# Mutating a nanobody against the flagellar secretion chaperone FliS

The target is the flagellar secretion chaperone FliS from Gemmatimonadota.

Target sequence: MSYATQASTYREMEVLSASPGQLVVMLYDHLLVALRRTHIAMEAHNPELRSSHLDRARLVITELLATLDREAGGEVAENLSALYTFFFTELVDLGLHPDVVRLGRVTAMVTDLRDAFAQASGVGLQSVAS

Starting nanobody, numbered sequentially along the chain: QVQLVESGGGSVQAGGSLRLSCAASGYTGRIIATAWFRQAPGKGDERVAVIFPLVNLTNYADSVKGRFTISQDNAKNTVYLQMNSLKPEDTALYYCASEDRDDGGRSERNWGQGTQVTVSS

In silico complex, binder last:
Amino acid sequence: MSYATQASTYREMEVLSASPGQLVVMLYDHLLVALRRTHIAMEAHNPELRSSHLDRARLVITELLATLDREAGGEVAENLSALYTFFFTELVDLGLHPDVVRLGRVTAMVTDLRDAFAQASGVGLQSVAS
Amino acid sequence: QVQLVESGGGSVQAGGSLRLSCAASGYTGRIIATAWFRQAPGKGDERVAVIFPLVNLTNYADSVKGRFTISQDNAKNTVYLQMNSLKPEDTALYYCASEDRDDGGRSERNWGQGTQVTVSS
């Protein structure tokens, strides 16, 4: 999947003061913050904070899903939807069955995706090319 | 019951190339991520590359960027690691791992047995 294809899938969010690629990276960063806070809440044995941060994480995923242009994005948008749905489902399961190791795997996957997307899109690193 | 089998390891001189394969069999409906790890003698595991098949996005450890390329062949349910410009410090047992969601509804990480790569100076 090319940089241009992924960037065009999120182009409508550009209106919010960032390029489409920058906005996706910002959403991933918000997701990672929520996941880290969930981890801290699990270590603190605080189910109320854990649930709150998981709710925030799932909300960010719904924002990612809502920004997909399924008509213009075609198969790429469908594949991204499936990937985000996987993460959403993982976080639902983690709310029911807290598991720091499983949360760590989700967090690592989101980190890898964030870095890969930022690298492929050139977001923030090559402001001239967007 | 996803099973991962690595192949393509061997011995090569510094500067050479090898291509590792990670073939998945069993249930292959939806693999979320496939990664290559390596373990050198006396060191911990290092994740060297990852691919997300649905979106064909990849990421690499800094130690291998520009030299290694991860790719996929969806028709064969196989992920490859092309290793170019090999160095003696690349000597390690290379493993692949996958994240998938089985029919029971929980995600699982599956591991391969590993394939040895030896790079001589």

All structures and binding changes described here are computed predictions, not measurements.

## Candidate 1: D100Y

The first mutation replaces Asp100, in the nanobody's CDR3 loop, with a large aromatic tyrosine. The aspartate has no stable contact with the target.

In predicted binding, the D100Y variant falls far short of the parent sequence, here the starting nanobody. No reliable binding pose emerges, so contacts cannot explain the loss, though the aspartate may help shape the loop. Asp100 stays.

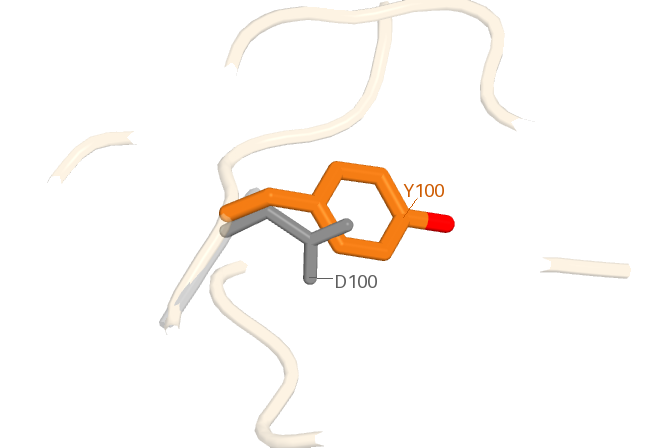
D100Y overlaid on the parent's pose, with the old side chain gray and the new one orange; target residues, blue in other close-ups, are too distant to be drawn. Each close-up shows one of several predicted models, with close polar atoms joined by dashes; the description keeps to bonds found in a majority of the models.

## Candidate 2: A33T

Ala33 in CDR1 becomes threonine, gaining a methyl and a hydroxyl group. The alanine only grazes the target's Met109.

After A33T, the predicted affinity for the target is higher. Thr33 now packs against Met109, while the nanobody's Arg101 loses its salt bridge to target Asp93. The slightly larger side chain probably fills a gap beside the methionine, which seems to count for more than the lost ion pair. A33T joins the parent sequence.

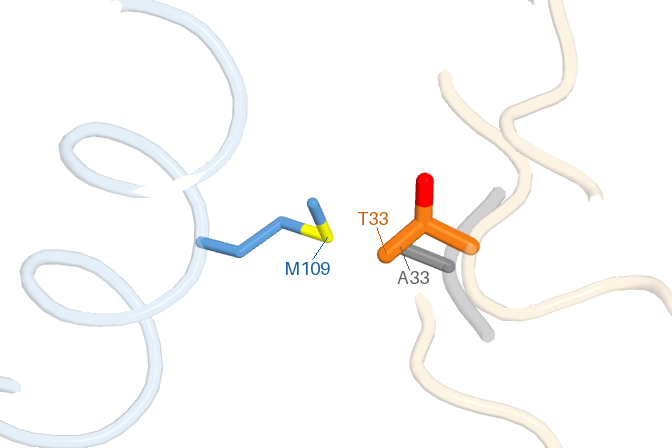
A33T beside the target's Met109.

## Candidate 3: L57Y

Leu57 in CDR2 rests against the target's Ala116. Tyrosine puts a longer, rigid ring with a polar tip in its place.

The L57Y variant is expected to bind the target far less tightly than the parent sequence. The nanobody can no longer be placed on FliS with confidence. One plausible reason is that the ring does not fit where leucine lies close to the helix. The mutation is dropped.

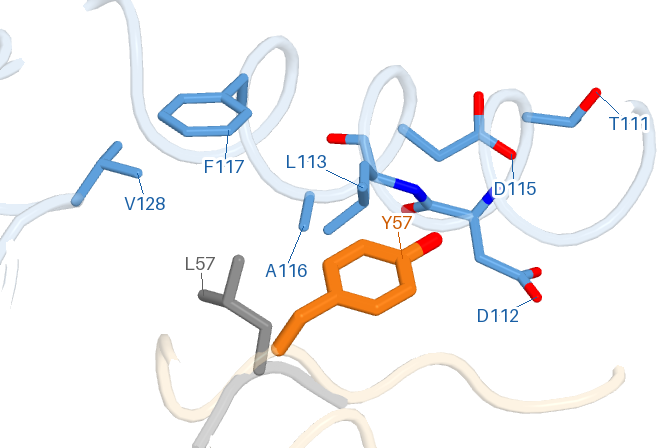
L57Y overlaid on the parent's pose, with target residues including Asp112, Leu113, Ala116 and Phe117.

## Candidate 4: L57I

The same Leu57, in contact with target Ala116, now becomes isoleucine. Size and hydrophobicity are preserved, but the branch moves one carbon nearer the backbone.

The L57I variant's modelled binding outperforms that of the parent sequence. Ile57 keeps the Ala116 contact and also reaches target Leu113, suggesting that its shape better matches this nonpolar stretch of helix. L57I is carried forward alongside A33T.

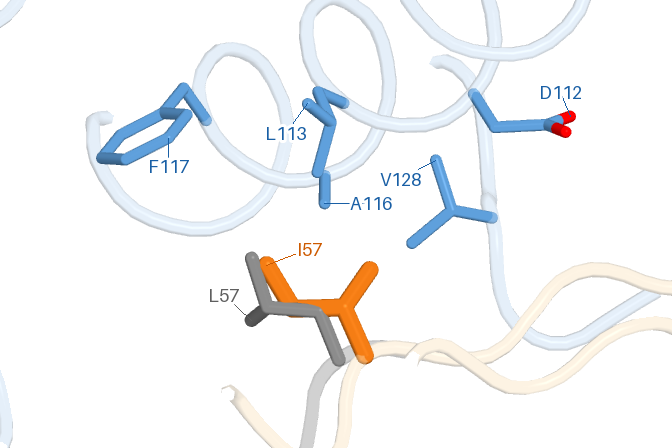
L57I with the target's Asp112, Leu113, Ala116, Phe117 and Val128.

## Candidate 5: R106D

This mutation shortens Arg106 in CDR3 and reverses its charge. On the target, the arginine forms a salt bridge with Asp93, hydrogen-bonds to His97 and lies against Arg102, despite their shared positive charge.

After R106D, the computed affinity is about the same. Asp106 makes no lasting contact and the pose shifts. The nanobody's Arg101 picks up packing against target Thr89 and salt bridges to Glu90 and Asp93, while its Ser107 loses packing against target Phe86 and a backbone hydrogen bond to Glu90. One arginine appears to compensate for the other at this acidic patch. With no net gain, the parent sequence keeps Arg106.

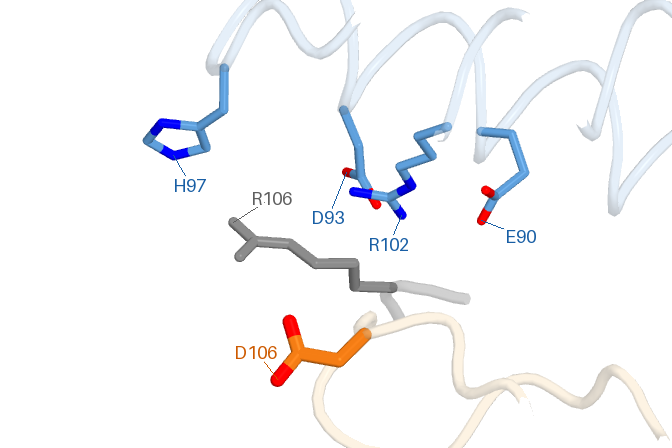
R106D with the target's Glu90, Asp93, His97 and Arg102.

## Candidate 6: T58D

Thr58 in CDR2, which has no consistent contact with FliS, becomes a negatively charged aspartate.

The T58D variant is predicted to bind much less tightly than the parent sequence, and it yields no dependable pose to inspect. Threonine favors extended backbone conformations more than aspartate does, so it may support the neighboring contact residues Ile57 and Asn59. Thr58 is retained.

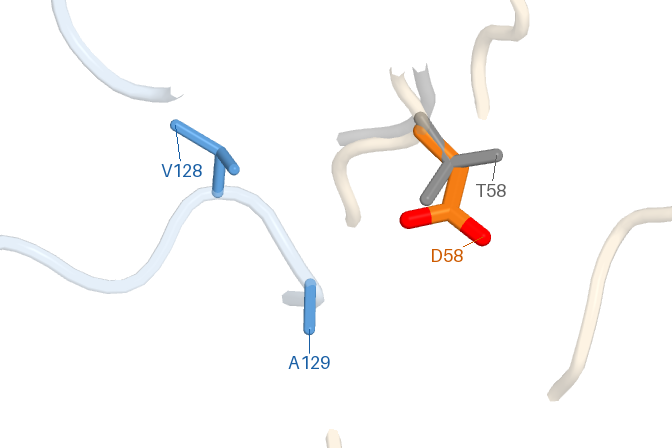
T58D overlaid on the parent's pose, near the target's Val128 and Ala129.

## Candidate 7: R30N

Arg30 in CDR1 is exchanged for the smaller, neutral asparagine. The arginine has no regular partner on the target.

The R30N variant's predicted binding parallels that of the parent sequence. Asn30 does not engage the target either, so length and charge seem to matter little here. The mutation is not carried forward.

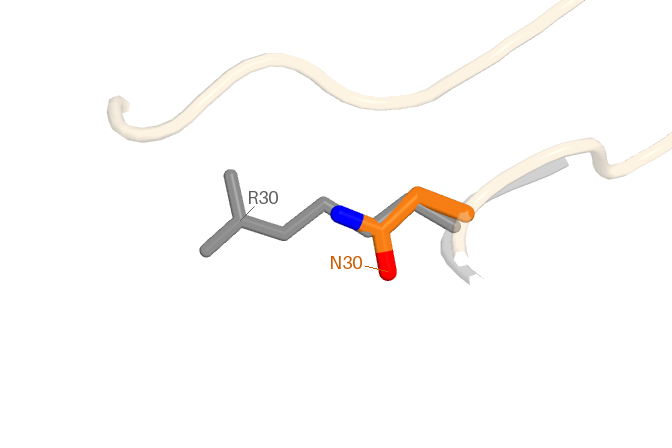
R30N, with no target residue near enough to be drawn.

## Candidate 8: T58L

The nanobody's Thr58, without a stable target contact, is now replaced by hydrophobic leucine.

After T58L, the modelled affinity is far lower. Leu58 also makes no persistent contact, so the interface offers no direct explanation. Because both a charged and a nonpolar replacement fare badly, threonine's beta branch or hydroxyl may be needed to keep CDR2 in shape. Thr58 again stays.

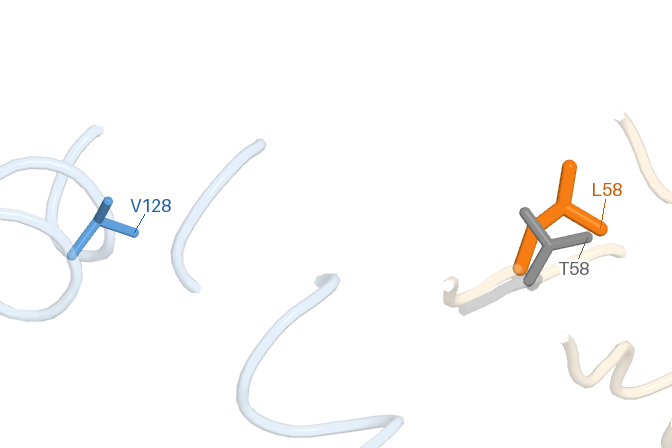
T58L near the target's Val128.

## Candidate 9: T33I

Thr33 in CDR1 packs against the target's Met109. Isoleucine keeps its beta branch but trades the hydroxyl for a bulkier ethyl group.

The T33I variant is expected to bind far less tightly than the parent sequence. Ile33 still meets Met109, but the pose moves. In CDR3, Arg106 loses its bonds to target Asp93 and His97, Ser107 loses its backbone hydrogen bond to target Glu90, and Glu99 comes close to the like charge of Glu90. The nanobody's Arg101 does gain packing against target Thr89.

Comparing alanine, threonine and isoleucine suggests a narrow size window, in which threonine fills the space and isoleucine pushes the partners out of register. Thr33 remains.

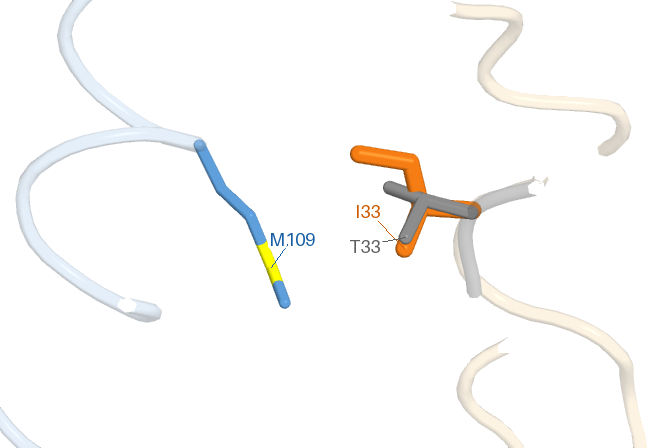
T33I beside the target's Met109.

## Candidate 10: F52H

Phe52 in CDR2 sits among the target's Leu83, Met109, Asp112 and Leu113. Histidine offers a smaller, more polar ring.

The F52H variant greatly underperforms the parent sequence in predicted binding, and its placement on the target is uncertain. Phenylalanine spans a mostly hydrophobic patch between helices, where burying histidine's nitrogens would probably be costly. Phe52 is kept.

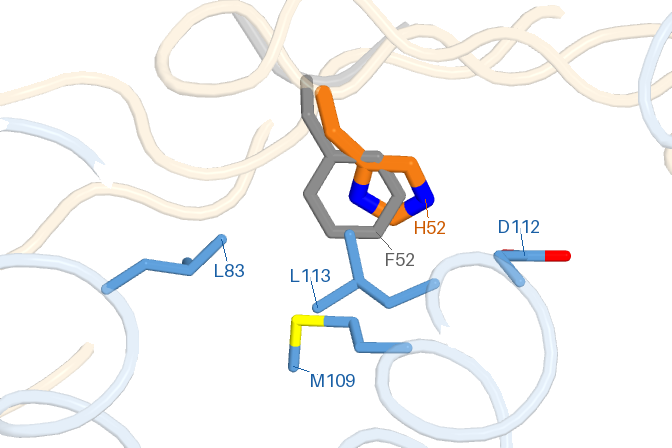
F52H overlaid on the parent's pose, with the target's Leu83, Met109, Asp112 and Leu113.

## Candidate 11: L54F

Leu54 in CDR2 grows into phenylalanine. The leucine lies against the target's Asn79 and forms a backbone hydrogen bond with it.

After L54F, the predicted affinity is much lower. Phe54 preserves both interactions, while the nanobody's Arg106 loses its hydrogen bond to target His97. That change hardly explains so large a drop, although the ring may fit poorly beside the polar asparagine. The mutation is discarded.

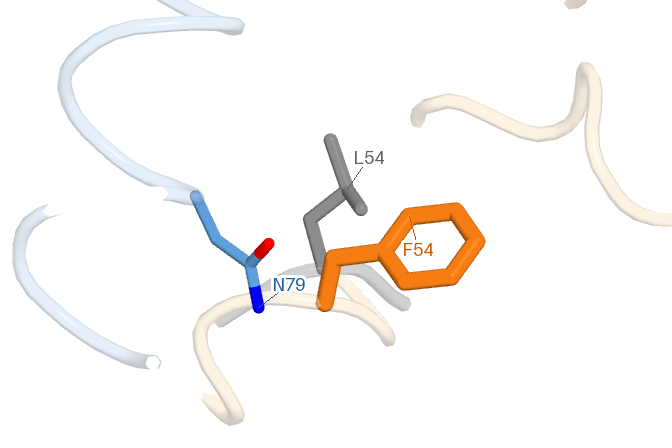
L54F beside the target's Asn79.

## Candidate 12: S107K

Ser107 in CDR3 touches the target's Phe86 and hydrogen-bonds to Glu90 through both backbone and side chain. It becomes a long, positively charged lysine.

The S107K variant is predicted to bind far more weakly than the parent sequence, with no convincing pose. Lysine could in principle pair with Glu90, but serine probably occupies a tight space where a long chain would disrupt the close hydrogen bonds. Ser107 stays.

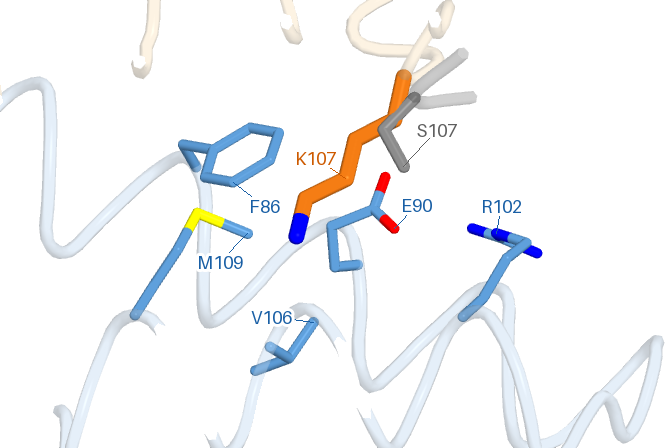
S107K overlaid on the parent's pose, with the target's Phe86, Glu90, Arg102, Val106 and Met109.

## Candidate 13: D102N

The nanobody's Asp102, in CDR3, has no stable contact with FliS. Asparagine removes its charge while keeping nearly the same shape.

In computed binding, the D102N variant outperforms the parent sequence. Asn102 does not engage the target either, so contacts leave the gain unexplained. Removing a negative charge might ease the loop's approach to target Glu90 and Asp93, or alter its preferred shape. D102N joins A33T/L57I in the parent sequence.

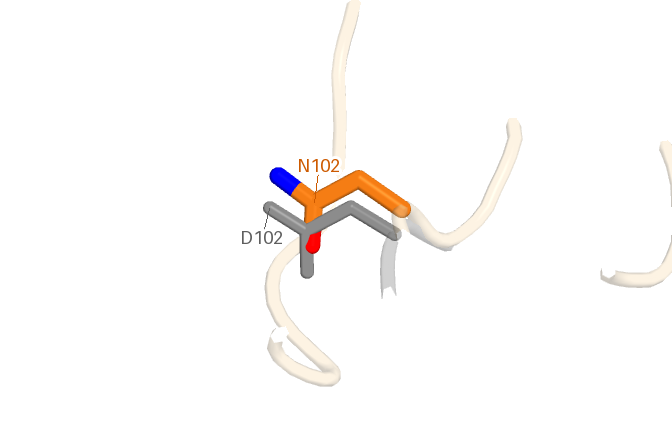
D102N, with no target residue close enough to be drawn.

## Candidate 14: I57L

Ile57 in CDR2, which packs against the target's Leu113 and Ala116, reverts to the original leucine.

After I57L, the modelled affinity is lower. Leucine touches both Leu113 and Ala116 this time, so isoleucine's advantage cannot rest simply on reaching Leu113. It more likely lies in the closeness of the fit, or in the beta branch steadying the backbone. Ile57 is retained.

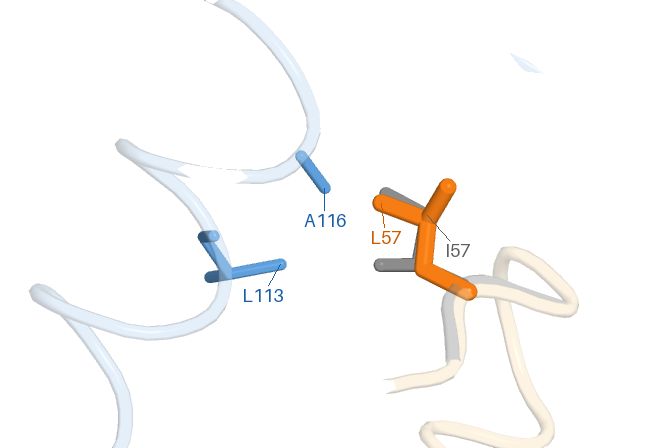
I57L with the target's Leu113 and Ala116.

## Candidate 15: E99W

Glu99 in CDR3 lies against the target's Met109 in the parent sequence. Tryptophan replaces its flexible, acidic side chain with a bulky double ring.

The E99W variant is expected to bind much less tightly than the parent sequence, and no trustworthy complex emerges. Aromatic rings often pack well with methionine, but the nanobody's Thr33 and Phe52 already flank Met109 and may leave too little room. The mutation is dropped.

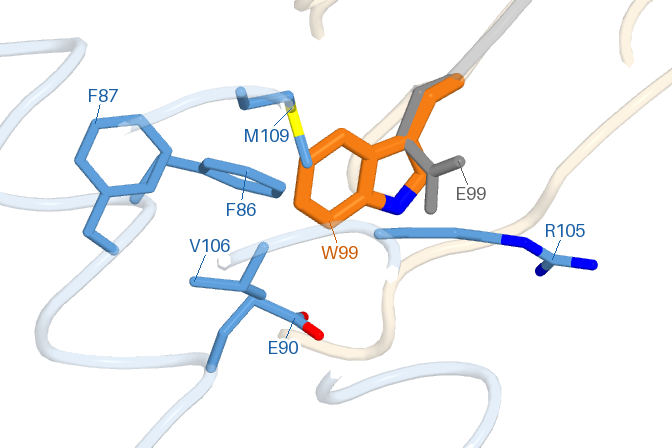
E99W overlaid on the parent's pose, with target residues including Phe86, Glu90, Arg105 and Met109.

## Candidate 16: E99D

The same Glu99, touching target Met109, is shortened by one methylene group to aspartate, keeping its charge.

The E99D variant's predicted binding surpasses that of the parent sequence. Asp99 still contacts Met109, and the nanobody's Ile32 now reaches that methionine too. A shorter side chain may let CDR1 settle closer, a reading that also fits the tryptophan result. E99D enters the parent sequence.

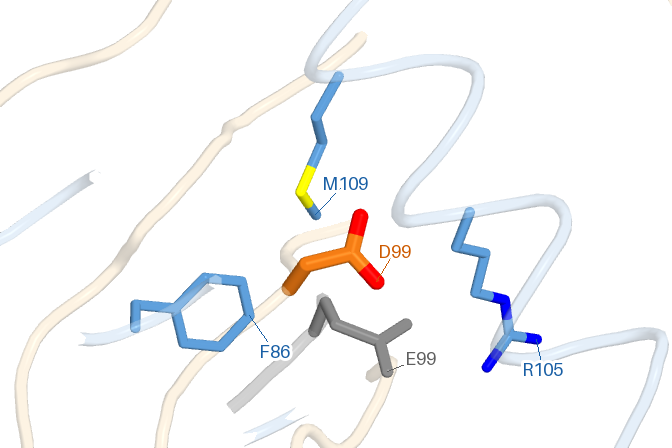
E99D with the target's Phe86, Arg105 and Met109.

## Candidate 17: I32V

Ile32 in CDR1 packs against the target's Phe86 and Met109. Valine is similarly branched but one carbon smaller.

After I32V, the predicted affinity is essentially unchanged. Val32 keeps both contacts, so the extra carbon appears to contribute little. The parent sequence keeps Ile32.

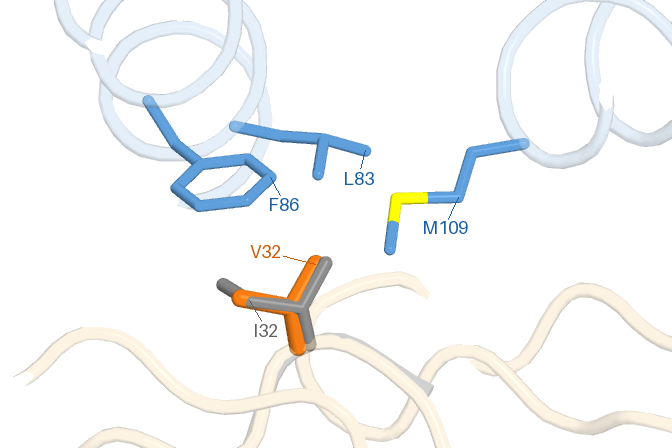
I32V with the target's Leu83, Phe86 and Met109.

## The final design

The best design carries A33T/L57I/E99D/D102N, and its predicted binding is far better than that of the starting nanobody. Its interface is modelled with confidence.

Final sequence: QVQLVESGGGSVQAGGSLRLSCAASGYTGRIITTAWFRQAPGKGDERVAVIFPLVNITNYADSVKGRFTISQDNAKNTVYLQMNSLKPEDTALYYCASDDRNDGGRSERNWGQGTQVTVSS

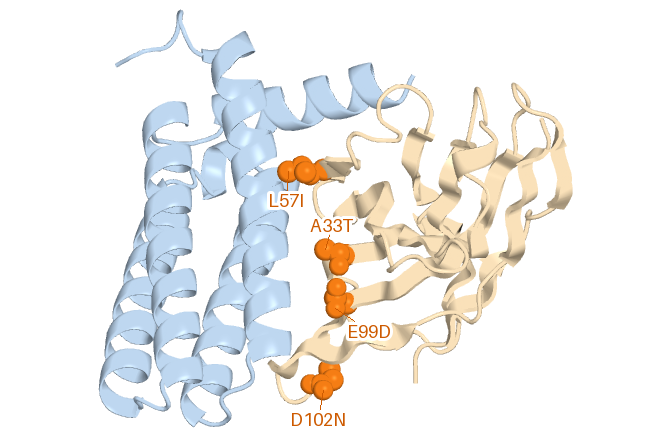
The whole final complex, with FliS pale blue, the nanobody pale orange and the side chains of A33T/L57I/E99D/D102N as orange spheres.

## What this target wants from a binder

The predictions favor closely fitted packing around the target's Met109 and the nonpolar helix surfaces beside it. On the nanobody, that means a hydrophobic ring at Phe52, isoleucine or valine at position 32, the modestly sized Thr33 and the short, acidic Asp99. Isoleucine is preferred at position 57, where it meets target Met13, Leu113 and Ala116 in the final model. The aliphatic Leu54 and Val55 cover target Asn79.

Polar contacts surround this core. The nanobody's small Ser107 hydrogen-bonds to target Glu90, and its Arg47 and Asn59, neither of them varied, engage target Asp112. An arginine in CDR3 pairs with target Asp93, a role that either Arg106 or Arg101 seems able to fill. Away from direct contact, the predictions favor threonine at nanobody position 58, aspartate over tyrosine at 100 and asparagine over aspartate at 102.

They disfavor bulkier side chains at nanobody positions 33, 54, 57, 99 and 107 than the final design carries, as well as a polar ring at 52. On this surface, the predicted gains come from small adjustments of size, branching and charge.